The target is a DUF1330 domain-containing protein from Serratia.

Target sequence: MTAYVIFIREKTLDQSEMDIYAEKITSTLPNVPIQMLSAYSRLEVFEGETPEGVVLFSFPTLEDAKVWYYSEAYQSVVKHRHAGATYRGFVVEGVT

Starting nanobody, numbered sequentially rather than by an antibody scheme: EVQLVESGGGLVQAGGSLRLSCVASGIKLSTTALAWYRQPPGNERDWVATIYLFSTNYADSVKGRFTVSRDNAKNTLYLQMNSLEPEDTATYYCWDPFRRIWGQGTLVTVSS

Modelled complex:
Amino acid sequence: MTAYVIFIREKTLDQSEMDIYAEKITSTLPNVPIQMLSAYSRLEVFEGETPEGVVLFSFPTLEDAKVWYYSEAYQSVVKHRHAGATYRGFVVEGVT
Amino acid sequence: EVQLVESGGGLVQAGGSLRLSCVASGIKLSTTALAWYRQPPGNERDWVATIYLFSTNYADSVKGRFTVSRDNAKNTLYLQMNSLEPEDTATYYCWDPFRRIWGQGTLVTVSS
């Protein structure tokens, strides 16, 4: 089943750290068909606080997403994202 | 200091094409999201398109007519506008959502 990773950027703390993260993240991606479904596009809030932006992308399976997130390659880079901004992040399995 | 400078606006007849440029300084375009917005006369700024990493997204009103691209060597974002219509008349802005910085805008006028 397709897995959807959602990162909600709540507040930027250090943009220079986010720049480092952005420069390095593509090299952490595995050789599977990943699809970027939305990235900092128009955002309309129905409820709750307005985030700074949202990234939504998909992996072929939930296991593929977890292997990537916990890989040494990504984990060495994610420290820059954690230093750079506050996020909420999770993966959900799709219906198909 | 980060700056975004748009250029390439002008007067064009309906059905025509125009390419806008946004030159960035103080950042690498490959590491940021950048967006095009437009403000029709007397209206709010409307989102047009965003490029981030390996993906582009477009507003429904411009899909199939507008194409966003970038040249990392020139640190420049482009908006190729085809099949222009009078309702595309607006000031077009480049936007960095990470730093919340606007360019100064470039005016596009589409005449019938």
């Amino acid at each position: 089943m397709t897995a959807y990773v959602i990162f909600i950027r709540e507040k930027t703390l250090d943009q220079s750290e986010m720049d480092i993260y952005a420069e390095k993240i593509t090299s952490t991606l595995p050789n599977v068909p990943i699809q970027m479904l939305s990235a900092y596009s128009r955002l309309e809030v129905f409820e709750g606080e307005t985030p700074e932006g949202v990234v939504l992308f998909s992996f072929p399976t939930l296991e593929d997403a977890k292997v990537w997130y916990y890989s040494e390659a990504y984990q060495s880079v994610v420290k820059h994202r954690h230093a750079g901004a506050t996020y909420r992040g999770f993966v959900v399995e799709g219906v198909t | 200091e980060v700056q975004l400078v748009e250029s390439g606006g002008g007067l064009v007849q309906a059905g025509g094409s125009l390419r806008l440029s946004c030159v960035a300084s103080g950042i690498k375009l490959s590491t940021t999201a950048l967006a095009w917005y437009r403000q029709p006369p007397g209206n709010e700024r409307d989102w047009v398109a965003t490029i981030y990493l390996f993906s582009t997204n477009y507003a429904d009103s411009v899909k199939g007519r507008f194409t966003v691209s970038r040249d990392n060597a020139k640190n420049t974002l482009y908006l190729q506008m085809n099949s222009l219509e009078p309702e595309d008349t607006a000031t077009y802005y480049c936007w960095d959502p990470f730093r919340r910085i606007w360019g100064q805008g470039t005016l596009v006028t589409v005449s019938s």

All structures and binding outcomes here come from computation, not measurement.

## Step 1

Problem: The starting nanobody is the first parent sequence. Its CDR2 residue Phe54 rests on target Leu29, while Asn57 grazes target Leu37 through Ala39 and Ser41. Classify predicted binding after Phe54Leu and Asn57Arg as increased, decreased or unchanged.

Solution: Decreased. The variant has no reliable modelled placement, so neither mutation can be singled out. The parent sequence stays.

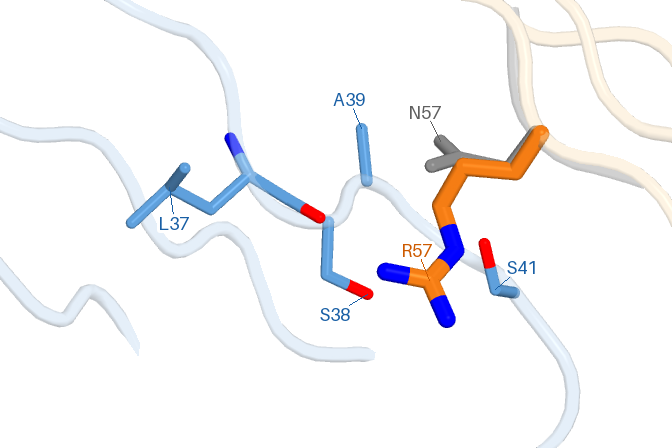
Asn57Arg overlaid on the parent pose near target Leu37 through Ala39 and Ser41, with the old side chain gray, the new one orange and target residues blue. In every panel, a dashed line is a polar contact in that particular model; the text counts only contacts that most of the models share.

## Step 2

Problem: Binder Tyr52 lies against target Met36 and Ala39. In CDR3, Arg99 and Arg100 form salt bridges with target Asp19 and Glu52, respectively. With Tyr52Ile, Arg99Lys and Arg100His, is predicted binding stronger or weaker?

Solution: Weaker. Again the placement is uncertain. Histidine is mostly neutral and may replace a salt-bridging arginine poorly, but that is only an inference.

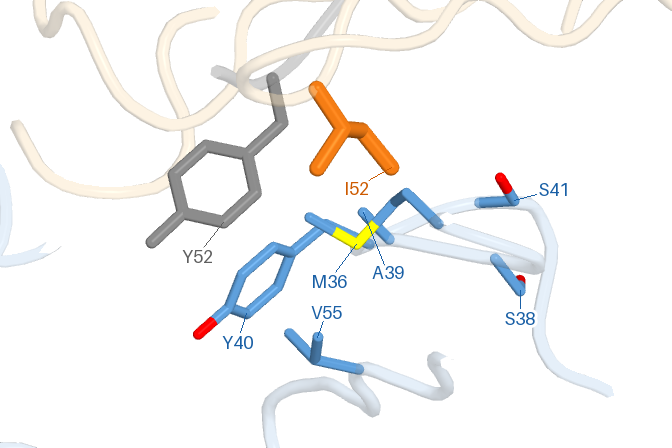
Tyr52Ile overlaid on the parent pose near target Met36 and Ser38 through Ser41.

## Step 3

Problem: Thr32 in CDR1 has no steady contact, Leu53 in CDR2 meets target Met36, and Pro97 in CDR3 meets target Tyr40. How do Thr32Tyr, Leu53Met and Pro97Gly affect the predicted thermodynamic favourability of binding?

Solution: It goes up greatly, and this variant becomes the parent sequence. Tyr32 packs against target Tyr40, while Met53 and Gly97 touch the target only lightly and binder Ser55 loses its hold on target Met36. The new aromatic contact is a plausible contributor, though no mutation is isolated.

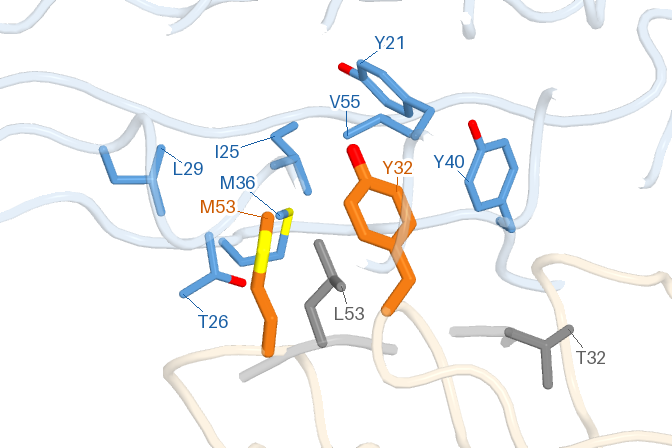
Leu53Met and Thr32Tyr with target Ile25, Thr26, Met36 and Tyr40.

## Step 4

Problem: Binder Tyr32 meets target Tyr40, Tyr52 covers target Met36, Ser38 and Ala39, and Arg100 pairs with target Glu52. Do Tyr32Asp, Tyr52Ala and Arg100Lys leave predicted binding better or worse than the parent sequence's?

Solution: Far worse. Asp32 still reaches target Tyr40, but Ala52 makes only glancing contact and Lys100 loses the salt bridge despite keeping its charge. Losing aromatic surface and an ion pair together probably accounts for the drop.

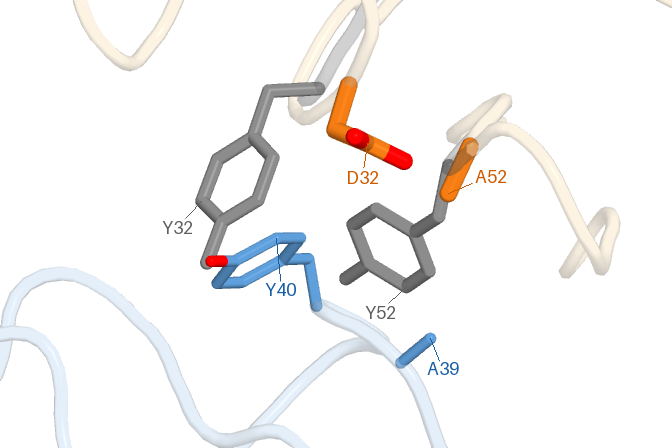
Tyr52Ala and Tyr32Asp near target Ala39 and Tyr40, with the old binder overlaid on the new pose.

## Step 5

Problem: Ala33 in CDR1 brushes target Ala39 and Tyr40. Classify the predicted effect of Ala33Met on binding as increased, decreased or unchanged.

Solution: Decreased, by a wide margin. Met33 does pack against target Ala39, so the contacts do not explain the loss. The longer side chain may be crowded in this parent sequence.

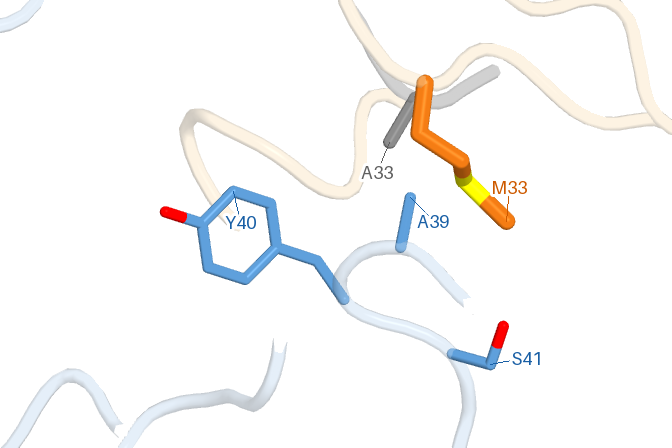
Ala33Met beside target Ala39, Tyr40 and Ser41.

## Step 6

Problem: Binder Tyr52 spans target Met36, Ser38 and Ala39. Pick the word for the predicted binding of Tyr52Arg: stronger or weaker?

Solution: Weaker. Arg52 gives up that packing and merely skims target Ser41. This uncharged stretch appears to offer its positive charge no partner.

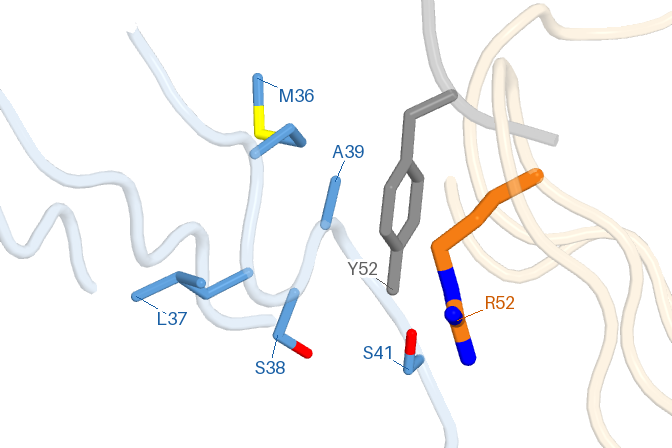
Tyr52Arg beside target Met36 through Ala39 and Ser41.

## Step 7

Problem: Phe98 in CDR3 nestles among target Met18, Ala22 and Tyr40, and its backbone hydrogen-bonds to target Arg9. Arg100 pairs with target Glu52. How do Phe98Gln and Arg100Tyr affect the computed favourability of binding?

Solution: It goes down. Gln98 adds hydrogen bonds to target Gln15 and Asp19 but leaves Met18. Tyr100 packs on target Arg9 and Glu52 and bonds to the latter's backbone. These gains apparently fail to repay the lost hydrophobic contact and salt bridge.

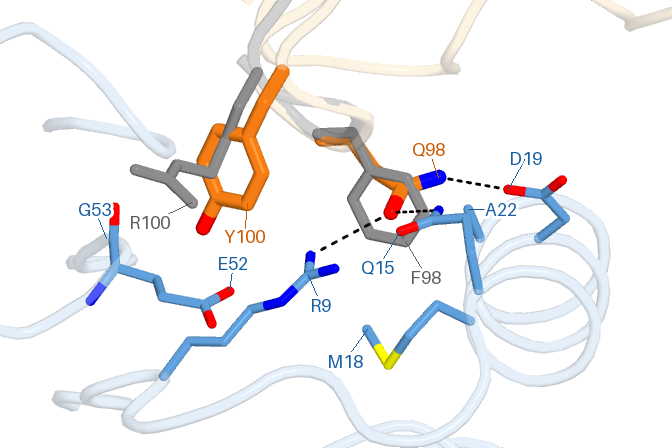
Phe98Gln and Arg100Tyr among target Arg9, Gln15, Met18, Asp19, Ala22 and Glu52.

## Step 8

Problem: Thr31 in CDR1 hydrogen-bonds to the backbone of Ala22 in a target helix. Is Thr31Val predicted to bind better or worse than the parent sequence?

Solution: Better, and the mutation is kept. Val31 trades the hydrogen bond for packing against target Thr26. Valine resembles threonine in shape, with a methyl replacing the hydroxyl, so this spot seems to prefer nonpolar contact.

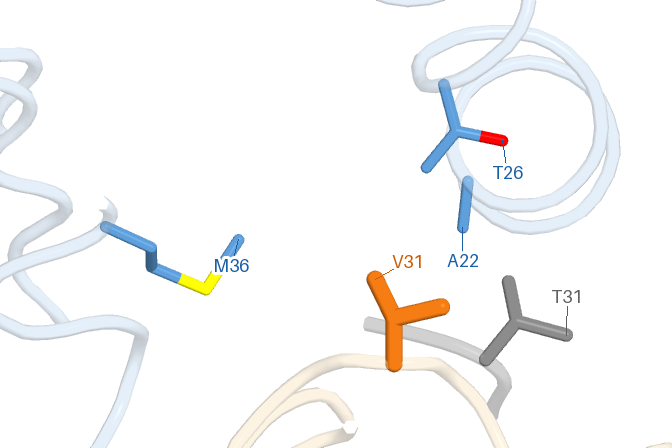
Thr31Val near target Ala22, Thr26 and Met36.

## Step 9

Problem: With Val31 in place, binder Ala33 makes a backbone-to-backbone hydrogen bond with target Ala39 and touches target Ser41. Does Ala33Met now leave predicted binding increased, decreased or unchanged?

Solution: Sharply decreased. Met33 packs on both residues, but the backbone bond disappears, and binder Tyr52 loses its contacts with target Ser38, Ala39 and Ser41. Methionine and tyrosine may be competing for the same space.

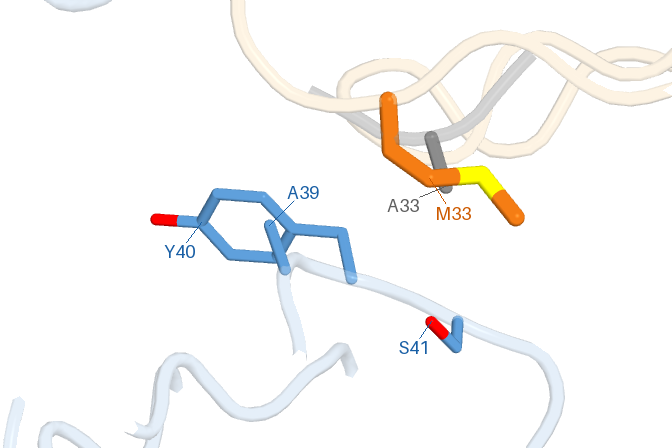
Ala33Met near target Ala39, Tyr40 and Ser41.

## Step 10

Problem: Lys28 in CDR1 grazes target Glu23. In CDR3, Trp95 rests on target Ser41, and Gly97 sits lightly by target Arg9 and Tyr40. Do Lys28Arg, Trp95Asp and Gly97Leu make predicted binding stronger or weaker?

Solution: Much weaker. Leu97 packs on target Tyr40, but Arg28 and Asp95 find no lasting contact, and binder Ala33 loses its backbone bond. Replacing a large ring with a charge, or filling the space at glycine, could each unsettle the fit.

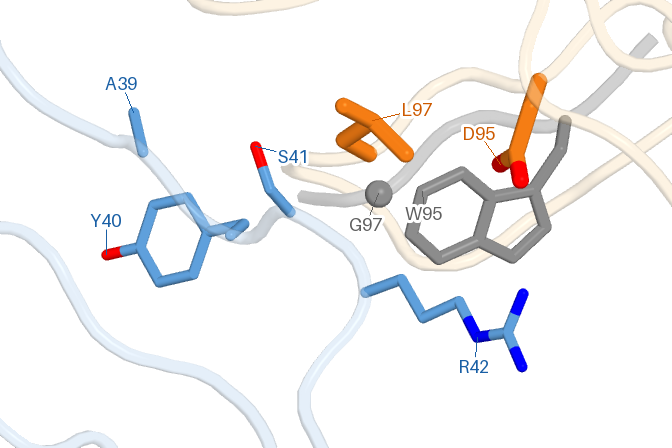
Gly97Leu and Trp95Asp near target Ala39 through Arg42.

## Step 11

Problem: Binder Phe98 contacts target Met18, Ala22 and Tyr40, with a backbone bond to target Arg9. What does Phe98Trp do to the predicted favourability of binding?

Solution: It goes down. Trp98 keeps all these interactions and also reaches target Tyr21, so the contacts give no explanation. The site may simply fit the smaller ring better.

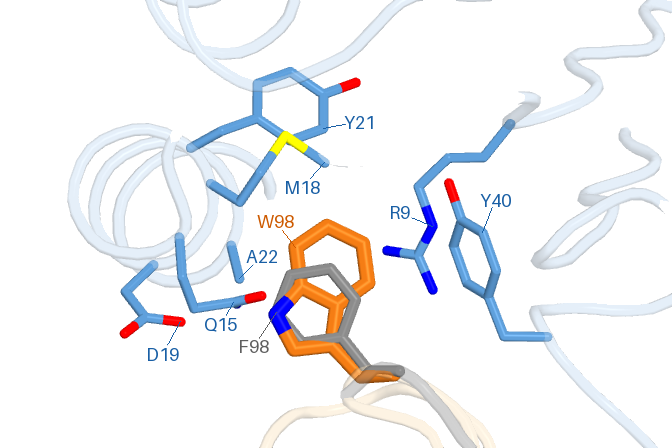
Phe98Trp among target Arg9, Met18, Tyr21, Ala22 and Tyr40.

## Step 12

Problem: Binder Val31 leans on target Thr26. Does Val31Ser leave predicted binding better or worse than the parent sequence's?

Solution: Far worse. Ser31 only brushes target Ala22. Neighbouring contacts rearrange, with binder Tyr32 leaving target Ala39 and binder Ala33 losing its backbone bond. Valine outperforms both threonine and serine, suggesting that a branched, nonpolar side chain helps seat CDR1.

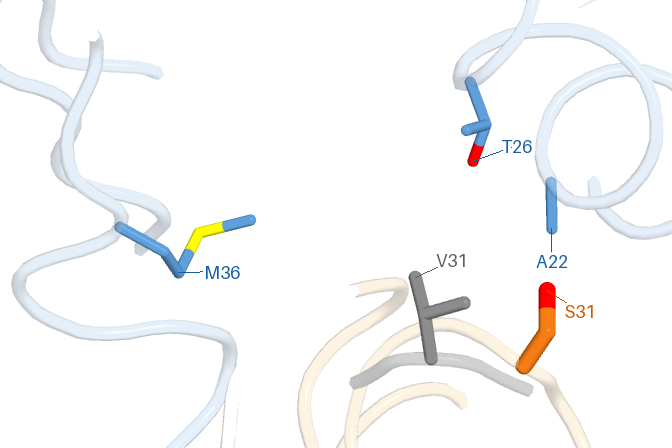
Val31Ser near target Ala22, Thr26 and Met36.

## Step 13

Problem: Binder Tyr52 covers target Met36, Ser38 and Ala39 and hydrogen-bonds to target Ser41. Classify predicted binding after Tyr52Asn as increased, decreased or unchanged.

Solution: Decreased. Asn52 makes no steady contact, although binder Phe54 now meets target Met36. In this version of CDR2, the shorter side chain seems unable to reach the target.

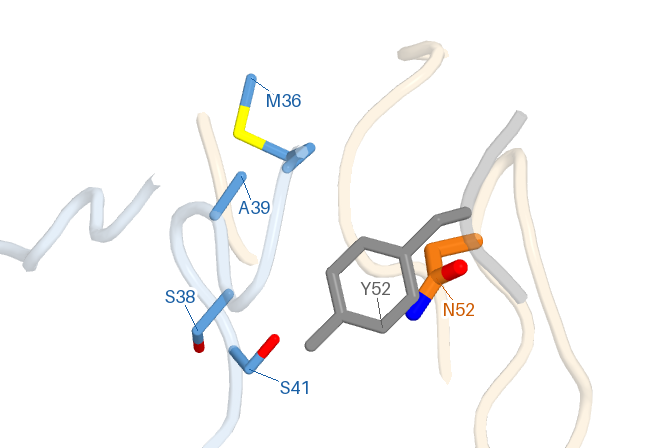
Tyr52Asn beside target Met36, Ser38, Ala39 and Ser41.

## Step 14

Problem: Binder Trp95 touches target Ser41, and Gly97 just reaches target Arg9 and Tyr40. With Trp95His and Gly97Trp, is binding expected to be stronger or weaker?

Solution: Much weaker, with no dependable pose to inspect. Tryptophan may be too bulky for position 97, but its effect cannot be separated from that of His95.

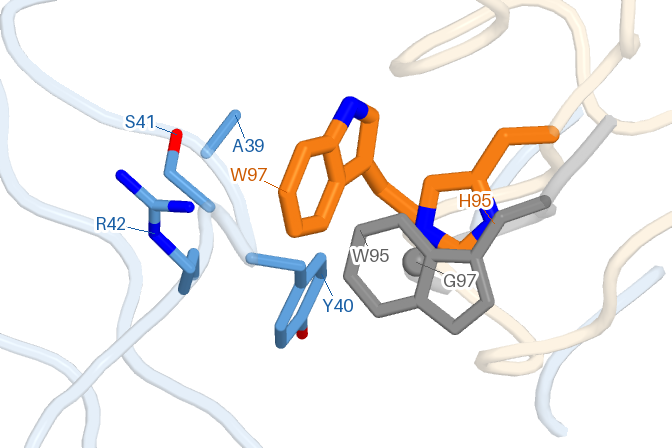
Gly97Trp and Trp95His near target Ala39 through Arg42.

## Step 15

Problem: Binder Tyr52 still contacts target Met36, Ser38, Ala39 and Ser41, while Phe54 and Ser55 have no steady partners. How do Tyr52Asn, Phe54Gly and Ser55Ala together affect the computed favourability of binding?

Solution: It goes up, and all three carry forward. Asn52 now hydrogen-bonds to target Ser41 and the backbone of target Ala39. Binder Met53 packs on target Met36 and Arg100 adds a bond to the backbone of target Glu52, although binder Ala33 loses its backbone bond. Since Tyr52Asn alone lowers predicted binding, one or both companions matter, perhaps because glycine lets CDR2 bend closer.

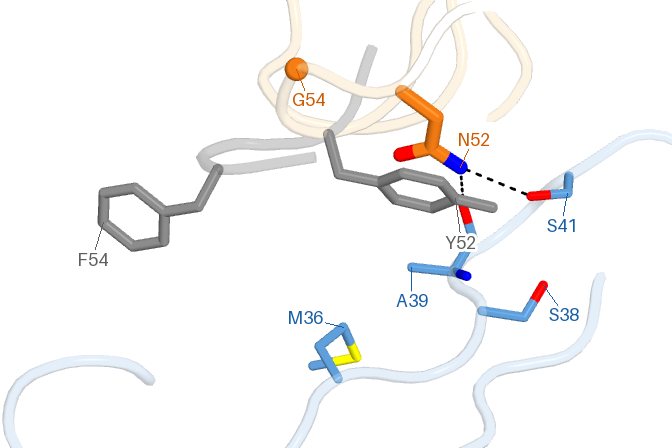
Tyr52Asn and Phe54Gly near target Met36, Ser38, Ala39 and Ser41.

## Step 16

Problem: In CDR1, Ile27 grazes target Asp19, and Ala33 now only skims target Ala39, Tyr40 and Ser41. Do Ile27Asn and Ala33Met leave predicted binding better or worse than the parent sequence's?

Solution: Better, and both are kept. Met33 packs against target Tyr40 and Ser41, while Asn27 lightly touches target Asp19 and Glu23. Both earlier Met33 variants carried Tyr52, so the smaller Asn52 may have freed room. Asn27 could also contribute.

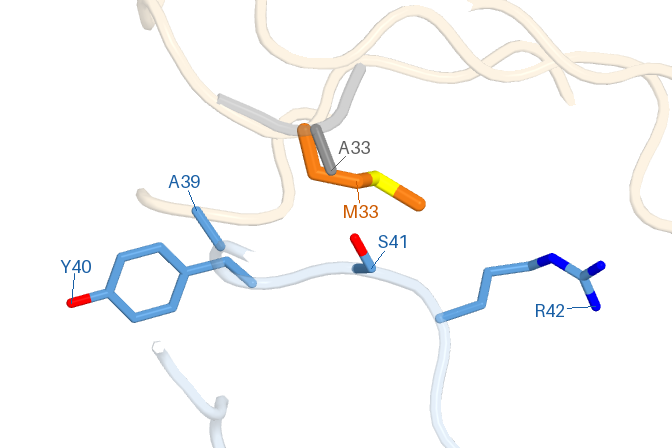
Ala33Met beside target Ala39 through Arg42.

## Step 17

Problem: Binder Tyr32 packs on target Ala39 and Tyr40, Asn52 bonds to target Ala39 and Ser41, and Gly97 lies near target Arg9 and Tyr40. Classify predicted binding after Tyr32Ser, Asn52Asp and Gly97Ala as increased, decreased or unchanged.

Solution: Greatly decreased. All three new residues make only faint contact. Serine lacks the ring's packing surface, and aspartate lacks asparagine's hydrogen-bond-donating amide; both losses probably matter.

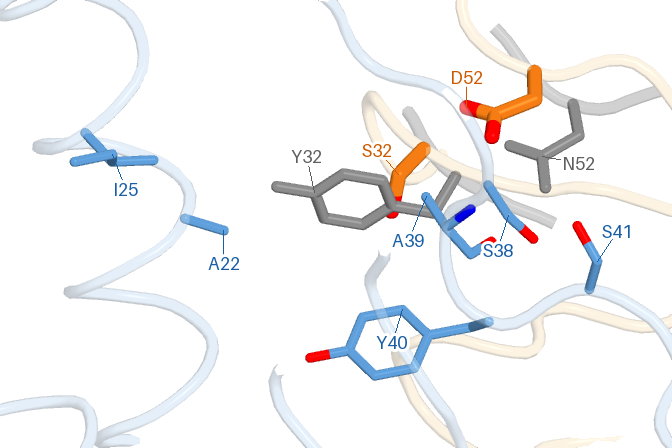
Tyr32Ser and Asn52Asp near target Ala22, Ile25 and Ser38 through Ser41.

## Step 18

Problem: Binder Asn27 sits at the fringe of target Asp19 and Glu23. Is the predicted binding of Asn27Tyr stronger or weaker?

Solution: Weaker. Tyr27 has no lasting contact. So little is lost that the reason is unclear, though a small polar residue may better suit this acidic edge.

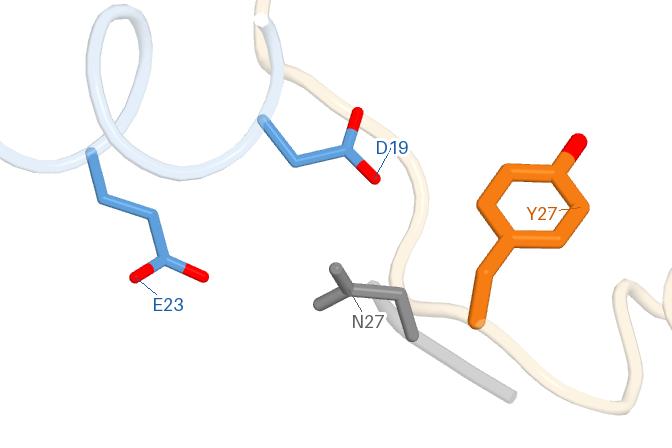
Asn27Tyr near target Asp19 and Glu23.

## Step 19

Problem: Binder Tyr32 and Met33 together cover target Ala39 through Ser41, and Arg100 holds target Glu52 by a salt bridge and a hydrogen bond. How do Tyr32Trp, Met33Trp and Arg100Ile affect the predicted favourability of binding?

Solution: It goes down steeply, and the parent sequence stays. Trp32 extends to target Met36 and Trp33 to target Arg42, but Ile100 keeps only packing against target Glu52. The lost polar interactions, crowding by adjacent tryptophans, or both may outweigh the added contact.

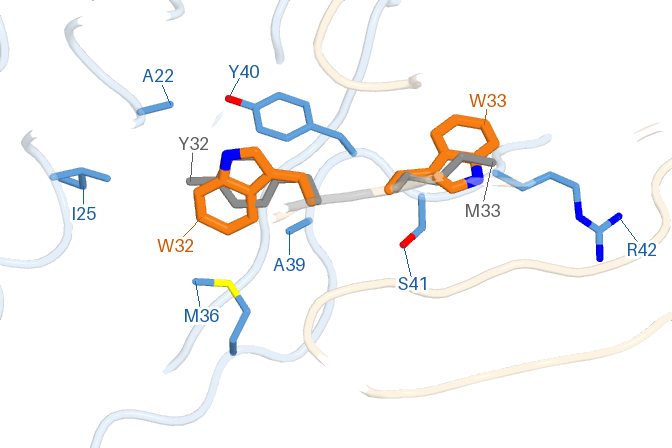
Tyr32Trp and Met33Trp near target Met36 and Ala39 through Arg42.

## What this target wants

The best design is the variant from step 16, with a confidently modelled interface and far better predicted binding than the start. It carries Ile27Asn, Thr31Val, Thr32Tyr, Ala33Met, Tyr52Asn, Leu53Met, Phe54Gly, Ser55Ala and Pro97Gly.

Final sequence: EVQLVESGGGLVQAGGSLRLSCVASGNKLSVYMLAWYRQPPGNERDWVATINMGATNYADSVKGRFTVSRDNAKNTLYLQMNSLEPEDTATYYCWDGFRRIWGQGTLVTVSS

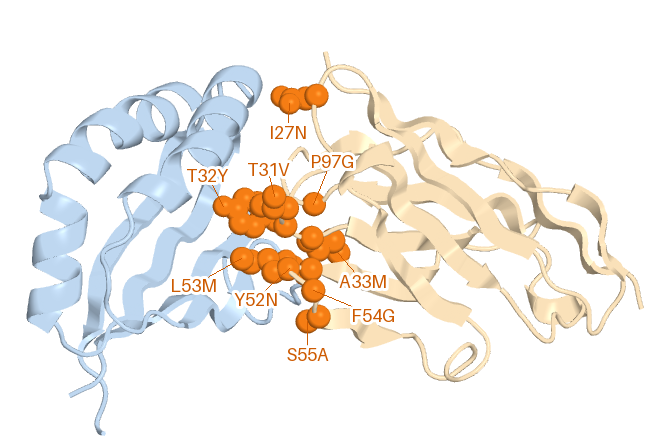
The final complex, with the target pale blue, the binder pale orange and side chains that differ from the start as orange spheres.

The predictions favour covering target Ala39 and the adjoining Tyr40 to Arg42 loop. Binder Tyr32 supplies an aromatic face, Met33 flexible nonpolar packing, and Asn52 a neutral amide for hydrogen bonds. Framework Trp47 meets target Arg42, and binder Met53 meets target Met36. Asn52 is favoured only alongside Gly54 and Ala55, and Met33 only with that remodelled CDR2 and Asn27.

In CDR3, they favour Phe98 against target Met18, Ala22 and Tyr40, with its backbone bonded to target Arg9, and arginines at 99 and 100 for target Asp19 and Glu52. Evidence for the arginines, and for keeping Trp95 and Gly97, comes only from combined mutations. Valine is preferred at binder position 31, although it is not among the final model's main contacts.

The predictions disfavour serine at binder position 31, tyrosine at 27, charge at 52, tryptophan at 98, and Met33 alongside Tyr52. Extra contact alone does not reliably improve predicted binding, so each side chain is best judged together with its neighbours.